# A nanobody interface with a GntR-family regulator

The target is a GntR-family transcriptional regulator from Lactobacillaceae.

Target sequence: MQVNDQSGLPYYEQLILHVKQQIVQGILQPGDRLPSVRDMARQEQLNPNTVSKAYKQLEAQQVITTVHGKGTYVRETAVVAGDSAQVVATKKQLFTLLTELRYLGVPLDEVVKWIKEAYQGVEQ

Starting nanobody, numbered sequentially along the chain: EVQLVESGGGLVQPGGSLTLSCAASGFAIYLLSMAWYRQAPGKKRELVAGVTFIGNTEYMDSVKGRFTISRDNAKNSVYLQMNSLRAEDTAVYYCAARYPFLTSPGYWGQGTLVTVSS

Co-folded model of the target and the binder:
């Protein structure tokens, strides 16, 4: 069942982003084991179908893998996939946002400051 | 070093209100599922209220409608608004945190005492 995103993204997309954020920040590392779909749904009060959808999409993106009889793990190559069509598409979205920021009068040195904060893991 | 520091406890009369705060340092709480527990003398520590990393909340039955948990990710803090306090709410209140995608043990604060007495 899809979640109304009145306060943001659908829950399955939020799960996907949180996994990626924890990988980027080094909290989740290649080879780490994730909770099962059932355990994650129970502990985080989510519909199991929502968690399953998120895990399937993460697996399709080669972020995680399921090892039969052993569980679900962060892939050894989760952050070393190299350049891809996804990087190109994400760059286009970023440039659209940068145009909006320039229109709103945000100076370059402020944007650079934000980028450094994001890459260092500092919260705004 | 990862720390959770509770504040806001104190002495309050029955029917009164208190707001507990939990300030986190050394990690970003937006990645965490957060909760308040309490322990009265001679009793087991019990879950009072929780808020998951996505924002879903849960409450023990005896505090539903009286207590509200909230999180402020920008201030890296979690709060427990306690209204209509009763003598049975007297306990040391602990803030707790865990990473939802790891199977490691959670983190705990040192606790703050709430006394509800005439």
């Amino acid at each position: 069942m899809q979640v109304n995103d009145q306060s943001g993204l659908p829950y399955y997309e939020q799960l996907i982003l949180h996994v990626k954020q924890q990988i980027v920040q080094g909290i989740l590392q290649p080879g780490d084991r994730l909770p099962s779909v059932r355990d994650m749904a129970r502990q985080e009060q989510l519909n199991p179908n929502t968690v399953s959808k998120a895990y399937k999409q993460l697996e399709a993106q080669q972020v995680i893998t399921t090892v039969h009889g052993k569980g679900t793990y962060v892939r050894e190559t989760a952050v070393v996939a190299g350049d891809s069509a996804q990087v190109v598409a994400t760059k286009k979205q970023l440039f659209t946002l940068l145009t909006e920021l320039r229109y709103l009068g945000v100076p370059l040195d402020e944007v650079v400051k934000w980028i450094k904060e994001a890459y260092q893991g500092v919260e705004q | 070093e990862v720390q959770l520091v509770e504040s806001g406890g104190g002495l309050v009369q029955p029917g009164g209100s208190l707001t507990l705060s939990c300030a986190a340092s050394g990690f970003a709480i937006y990645l965490l599922s957060m909760a308040w527990y309490r322990q009265a003398p001679g009793k087991k520590r019990e879950l009072v209220a929780g808020v998951t990393f996505i924002g879903n909340t849960e409450y023990m039955d005896s505090v539903k409608g009286r207590f509200t948990i909230s999180r402020d990710n920008a201030k890296n803090s979690v709060y427990l608004q306690m209204n209509s306090l009763r003598a049975e709410d007297t306990a040391v209140y602990y803030c707790a945190a865990r990473y939802p995608f790891l199977t490691s043990p959670g983190y705990w604060g040192q606790g703050t005492l709430v006394t509800v007495s005439s």

All structures and binding effects here are computed predictions, and experiments might show otherwise.

## CDR1, CDR2 and the target's helices

The first variant has glutamate in place of the binder's Tyr30, aspartate in place of Leu31 and leucine in place of Phe53. Predicted binding is reduced. In the starting design, Tyr30 rests on target Glu123, the Leu31 backbone hydrogen-bonds to target Gln22, and Phe53 covers target Leu15, His18 and Glu44. The variant cannot be placed reliably. Lost aromatic surface or added negative charge could be responsible.

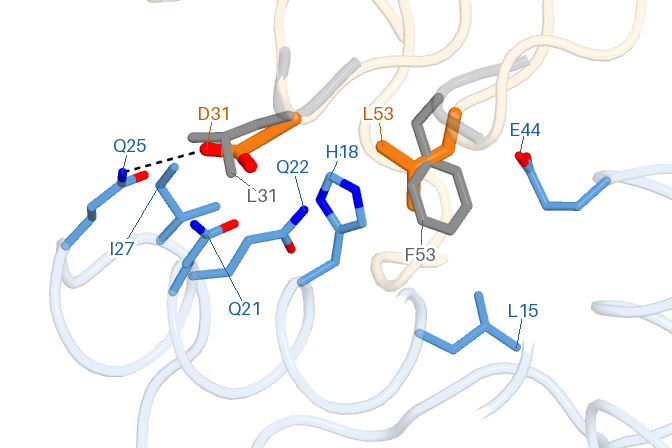
Aspartate in place of Leu31 and leucine in place of Phe53 (old side chains gray, new ones orange) appear with target Leu15, His18, Gln22 and Glu44 (blue). Here and below, any dashes link polar atoms that lie close in one sampled model; some don't hold up in repeat predictions, and the text doesn't count them.

With asparagine in place of Leu31, glutamate in place of Thr57 and serine in place of Arg98, the nanobody is inferior by the score. Thr57 only grazes target Gln45, but Arg98, in CDR3, forms a salt bridge with target Glu44 and a hydrogen bond to the Gln43 backbone. Serine lacks the charge and reach for this, a plausible cost, though the variant's pose is uncertain.

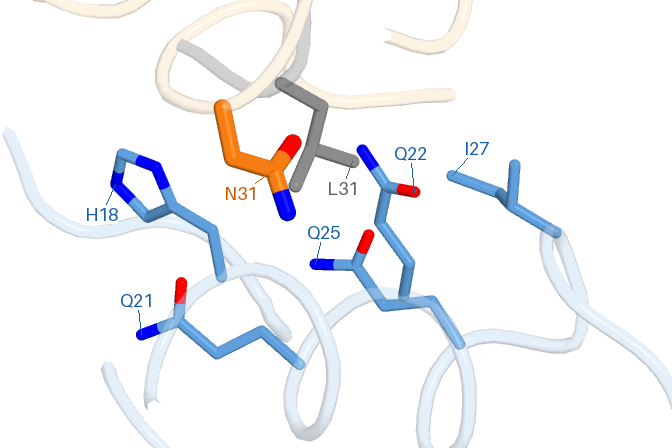
Asparagine in place of Leu31 is shown with target His18, Gln22 and Ile27.

Aspartate in place of Leu31, on its own, leaves predicted binding essentially unchanged. The backbone hydrogen bond to target Gln22 gives way to packing against that residue and a hydrogen bond to target His18, apparently an even trade. Aspartate alone therefore does not account for the first variant's decline. It is not carried forward.

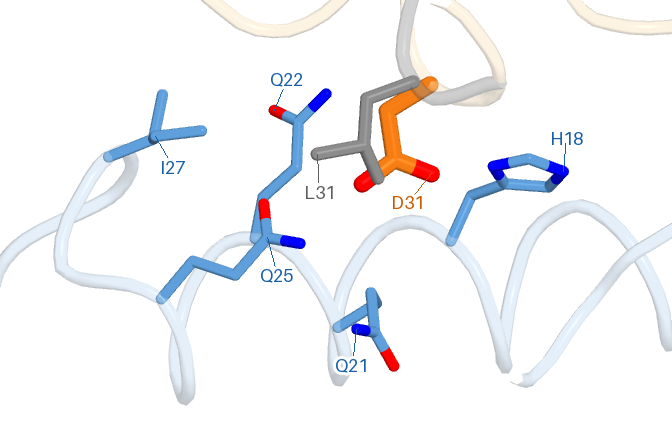
Aspartate in place of Leu31 is shown with target His18, Gln21 and Gln22.

Arginine in place of Ile54, asparagine in place of Thr57 and tryptophan in place of Tyr99 together reduce predicted binding. Ile54 sits against the target's hydrophobic Tyr11, Leu15 and Leu46, while Tyr99 leans on target Ile27. No dependable complex emerges. Charge may suit the first site poorly, or a larger ring may crowd the second. The starting sequence remains the working design.

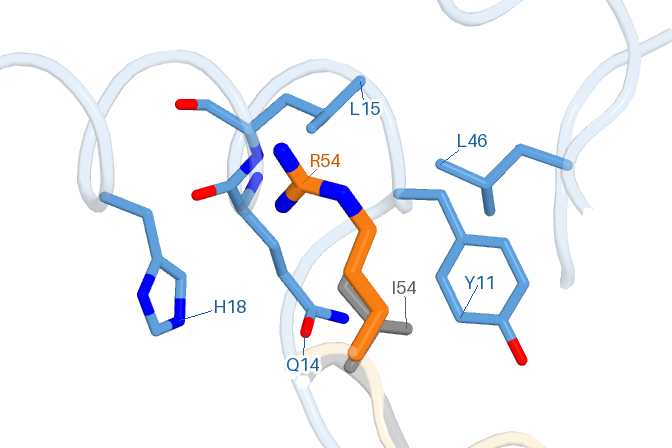
Arginine in place of Ile54 is overlaid on the earlier pose, with target Tyr11, Leu15 and Leu46.

## Contacts around target Tyr11, Gln22 and Gln45

A variant with isoleucine in place of Asn56, in CDR2, is superior by the score. Asparagine hydrogen-bonds to target Tyr11 and the backbone of Gln45, whereas isoleucine simply packs against both residues. Nonpolar contact seems to be worth more here than hydrogen bonds that water could also supply. Although binder Arg98 loses its packing against target Gln43, this variant becomes the working design.

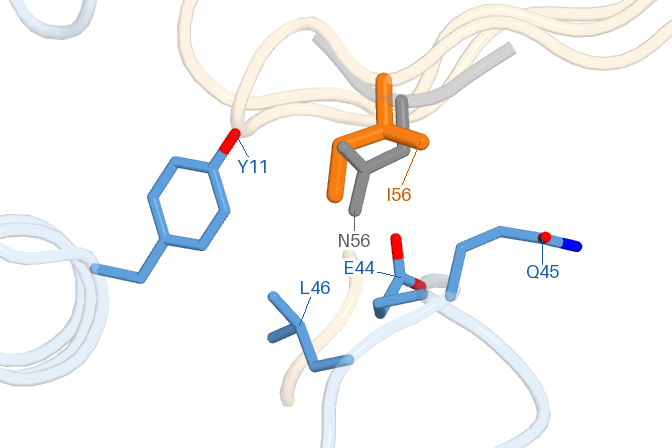
Isoleucine in place of Asn56 is shown with target Tyr11, Gln45 and Leu46.

Leucine in place of Phe101, in CDR3, greatly reduces predicted binding. The phenyl ring lies among target Leu15, His18, Val19, Gln22, Leu28 and Met40, a largely hydrophobic site formed by helices and a loop. With leucine, no trustworthy pose is found. Hydrophobicity alone appears insufficient, and the site probably needs the ring's size and flat shape.

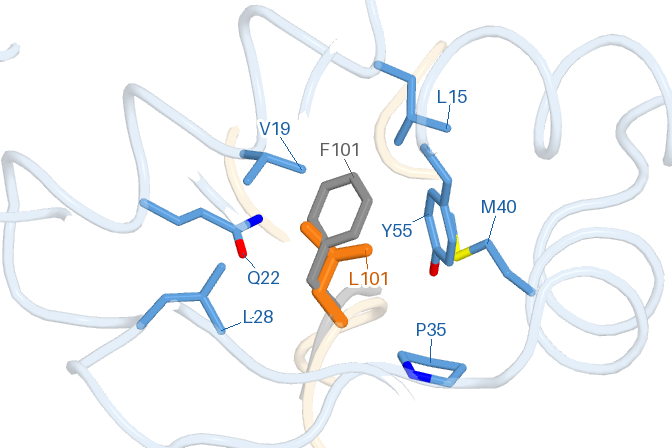
Leucine in place of Phe101 is shown with target Leu15, Val19, Leu28 and Met40.

With isoleucine in place of Leu31, the design is far inferior by the score. Leucine's contact with target Gln22 is a backbone hydrogen bond, which does not explain such sensitivity to an isomer. Branching next to the backbone might disturb CDR1, but there is no reliable structure to confirm this.

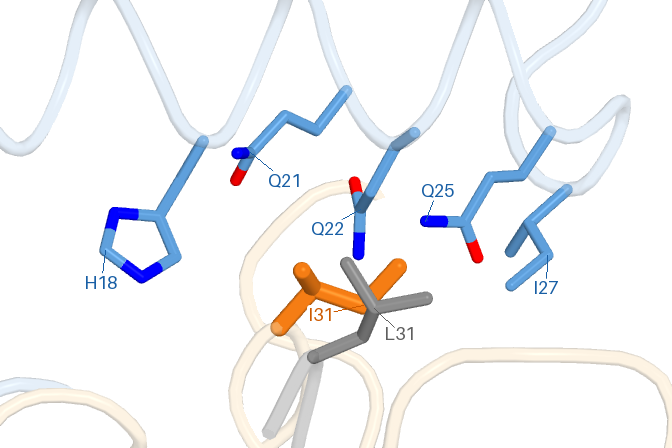
Isoleucine in place of Leu31 is shown with target Gln22, Gln25 and Ile27.

Predicted binding is sharply reduced by leucine in place of Ile56. Isoleucine fits against target Tyr11 and Gln45, while the leucine variant has no well-defined placement. Since the side chains match in size and are similarly nonpolar, the earlier gain probably depends on isoleucine's particular shape.

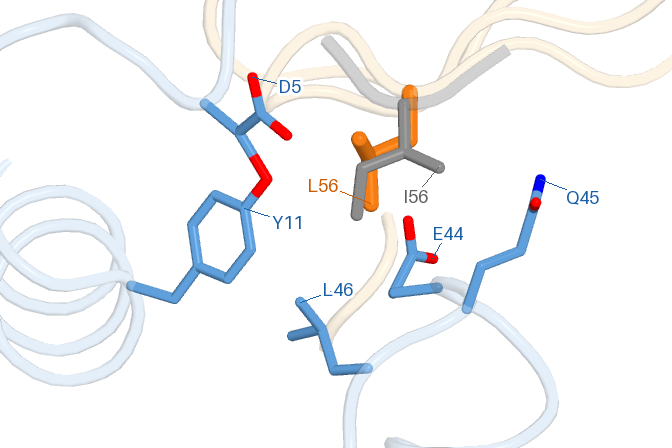
Leucine in place of Ile56 is shown with target Tyr11, Glu44 and Gln45.

Combining histidine in place of Phe27, leucine in place of Ile56 and tryptophan in place of Leu102 gives a variant far inferior by the score. Binder Phe27 has no persistent target contact, and Leu102 only brushes target Ile27, Leu28 and Asp32. The new pose is unresolved. Leu56 is damaging by itself, and its companions do not rescue it.

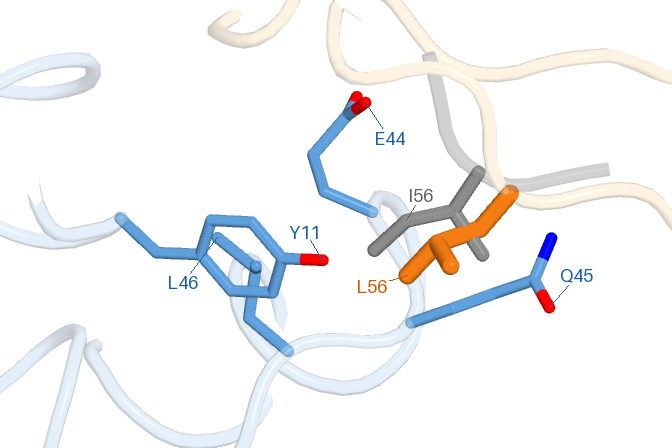
Leucine in place of Ile56 is shown with target Tyr11, Gln45 and Leu46.

## Target Glu44 and the adjoining loop

The next variant carries methionine in place of Ser33, phenylalanine in place of Ile54 and tyrosine in place of Arg98. Predicted binding is greatly reduced. In the working design, Ile54 lies against target Tyr11 and Gln14, while Ser33 and Arg98 offer target Glu44 a hydrogen bond and a positive charge. The variant's contacts are uncertain, but replacing both partners may leave that carboxylate poorly satisfied.

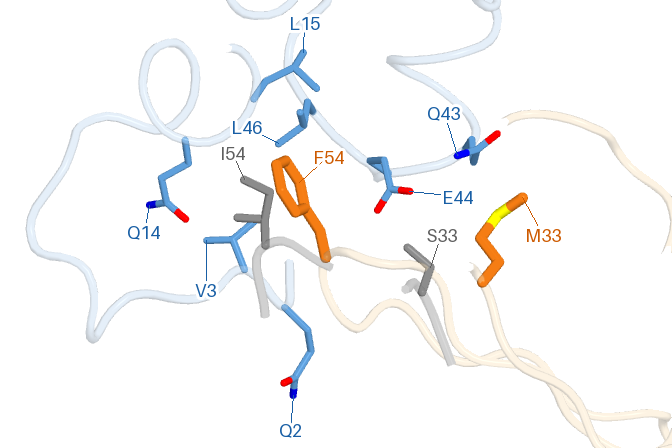
Phenylalanine in place of Ile54 and methionine in place of Ser33 are shown with target Gln14, Leu15 and Glu44.

Valine in place of Thr52, glutamate in place of Ile54 and arginine in place of Thr103 make the design far inferior by the score. Thr52 touches target Glu44 and Gln45, and Thr103 skims target Arg33. No credible pose results. Possible causes include the lost hydroxyl, a charge where Ile54 provides nonpolar packing, and repulsion between the arginines.

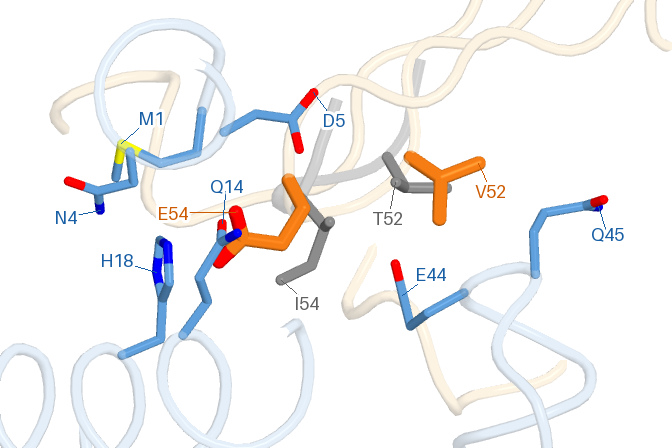
Glutamate in place of Ile54 and valine in place of Thr52 are overlaid on the earlier pose, with target Gln14, Glu44 and Gln45.

With lysine in place of Gly55, methionine in place of Ile56 and lysine in place of Arg98, predicted binding is strongly reduced. Lys98 keeps the charge but may not reproduce arginine's hold on both Glu44 and the Gln43 backbone of the target. Gly55 makes no lasting contact, though its flexibility could matter to CDR2. The complex is poorly defined, and these effects cannot be separated from the loss of Ile56.

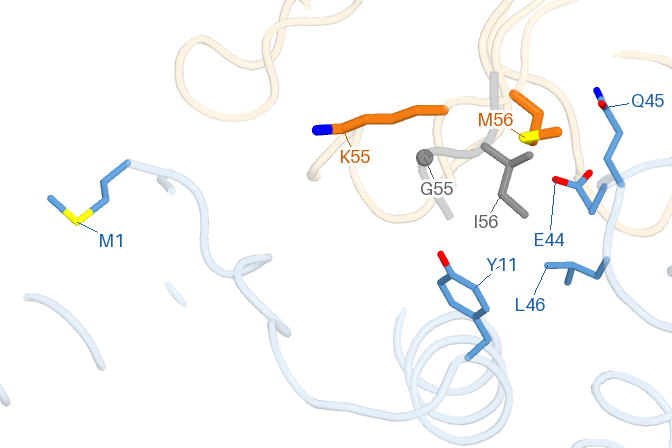
Methionine in place of Ile56 and lysine in place of Gly55 are shown with target Tyr11, Gln45 and Leu46.

A variant with tyrosine in place of Phe27, methionine in place of Ile56 and isoleucine in place of Leu102 is inferior by the score. Of the replaced residues, only Ile56 packs firmly against the target. Flexible methionine may fit target Tyr11 and Gln45 less well, although it is not tested alone and the pose is unreliable.

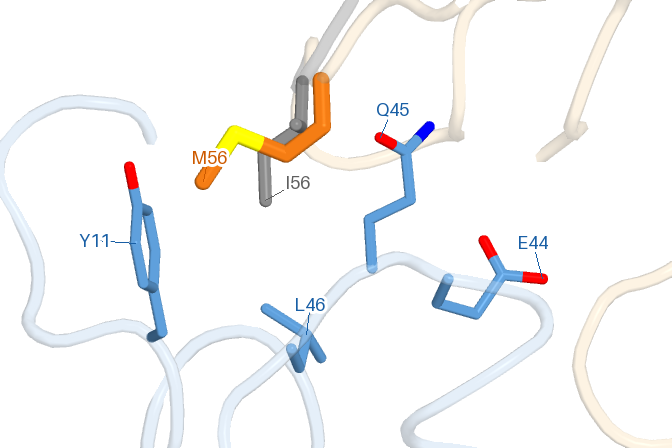
Methionine in place of Ile56 is shown with target Tyr11, Glu44 and Gln45.

## The target surface from Tyr11 to Leu28

Histidine in place of Gly26, tyrosine in place of Ile54 and methionine in place of Pro100 greatly reduce predicted binding. Gly26 has no stable target contact, while Pro100 rests on target Glu44, directly before the binder's Phe101. The variant finds no convincing placement. Losing proline might loosen CDR3, and tyrosine might be too bulky beside target Tyr11 and Gln14.

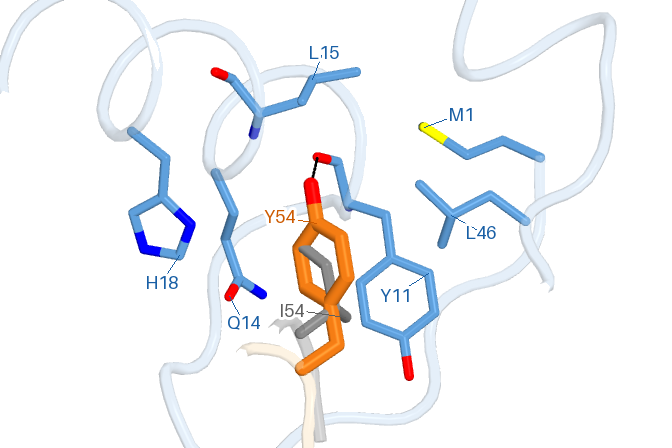
Tyrosine in place of Ile54 is shown with target Tyr11, Gln14 and Leu46.

With glutamine in place of Ser33, alanine in place of Gly55 and serine in place of Phe101, the nanobody is far inferior by the score. Its pose is uncertain, but small, polar serine could hardly fill the site around target Val19 and Met40. That inference agrees with the leucine result at position 101, though disturbing Ser33's hydrogen bond to target Glu44 may also contribute.

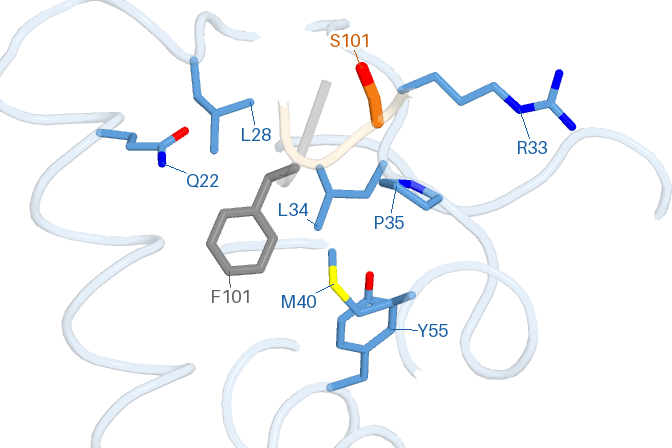
Serine in place of Phe101 is overlaid on the earlier pose, with target Gln22, Leu28 and Met40.

Another variant carries phenylalanine in place of Leu31, leucine in place of Ile54 and asparagine in place of Glu58. Predicted binding is greatly improved, and all three substitutions enter the working design. Where Leu31 offers a backbone hydrogen bond, Phe31 spreads across target Gln22, Gln25 and Ile27. Leu54 retains contact with target Tyr11 and Gln14 and also reaches Leu46. Asn58 keeps glutamate's packing against target Gln45 and adds a hydrogen bond.

Nearby, binder Tyr30 exchanges its hydrogen bond to target Gln25 for bonds to His18 and Gln21, and settles against His18. Broader nonpolar coverage and better polar pairing probably both help, but no single substitution can be credited.

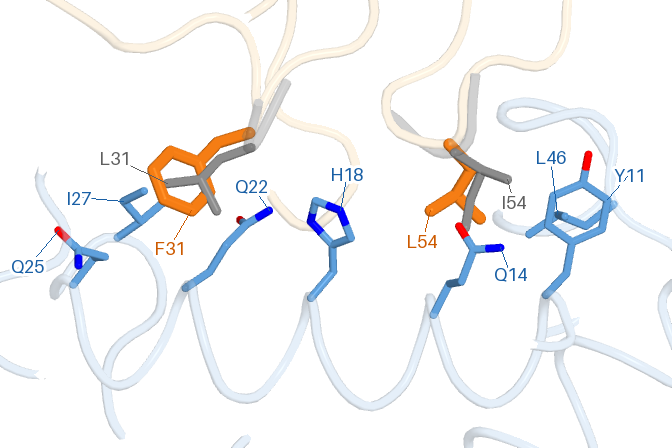
Phenylalanine in place of Leu31 and leucine in place of Ile54 are shown with target Tyr11, Gln14, Gln22, Ile27 and Leu46.

## The whole interface

The best design overall carries Phe31, Leu54, Ile56 and Asn58. It is far superior to the start by the score, and its interface is predicted with moderate confidence.

Final sequence: EVQLVESGGGLVQPGGSLTLSCAASGFAIYFLSMAWYRQAPGKKRELVAGVTFLGITNYMDSVKGRFTISRDNAKNSVYLQMNSLRAEDTAVYYCAARYPFLTSPGYWGQGTLVTVSS

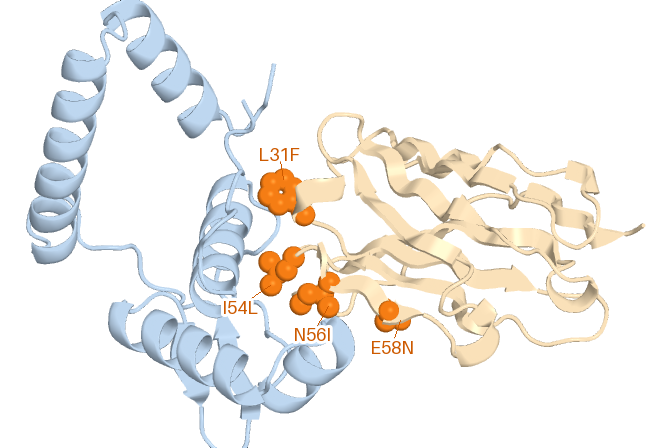
The final complex shows the target in pale blue and the binder in pale orange, with side chains that differ from the start as orange spheres.

The predictions favor aromatic binder residues along the target's helical face: Phe101 in the site around Val19 and Met40, Phe53 on Leu15 and His18, Phe31 over Gln22 and Ile27, and Tyr30 beside His18 and Gln21. Near target Tyr11 and Leu46, they favor branched aliphatic side chains, with leucine at binder position 54 and specifically isoleucine at 56. Polar partners complete the modelled interface, with Ser33 and Arg98 engaging target Glu44 and Asn58 engaging target Gln45.

Single substitutions argue most directly against leucine at 101 or 56 and isoleucine at 31. Combined substitutions warn, less certainly, against charged or aromatic residues at 54, methionine at 56, and replacing Ser33, Gly55, Arg98 or Pro100. Predicted binding to this target appears to depend on side-chain shape as well as chemical class, so even an exchange of isomers calls for caution.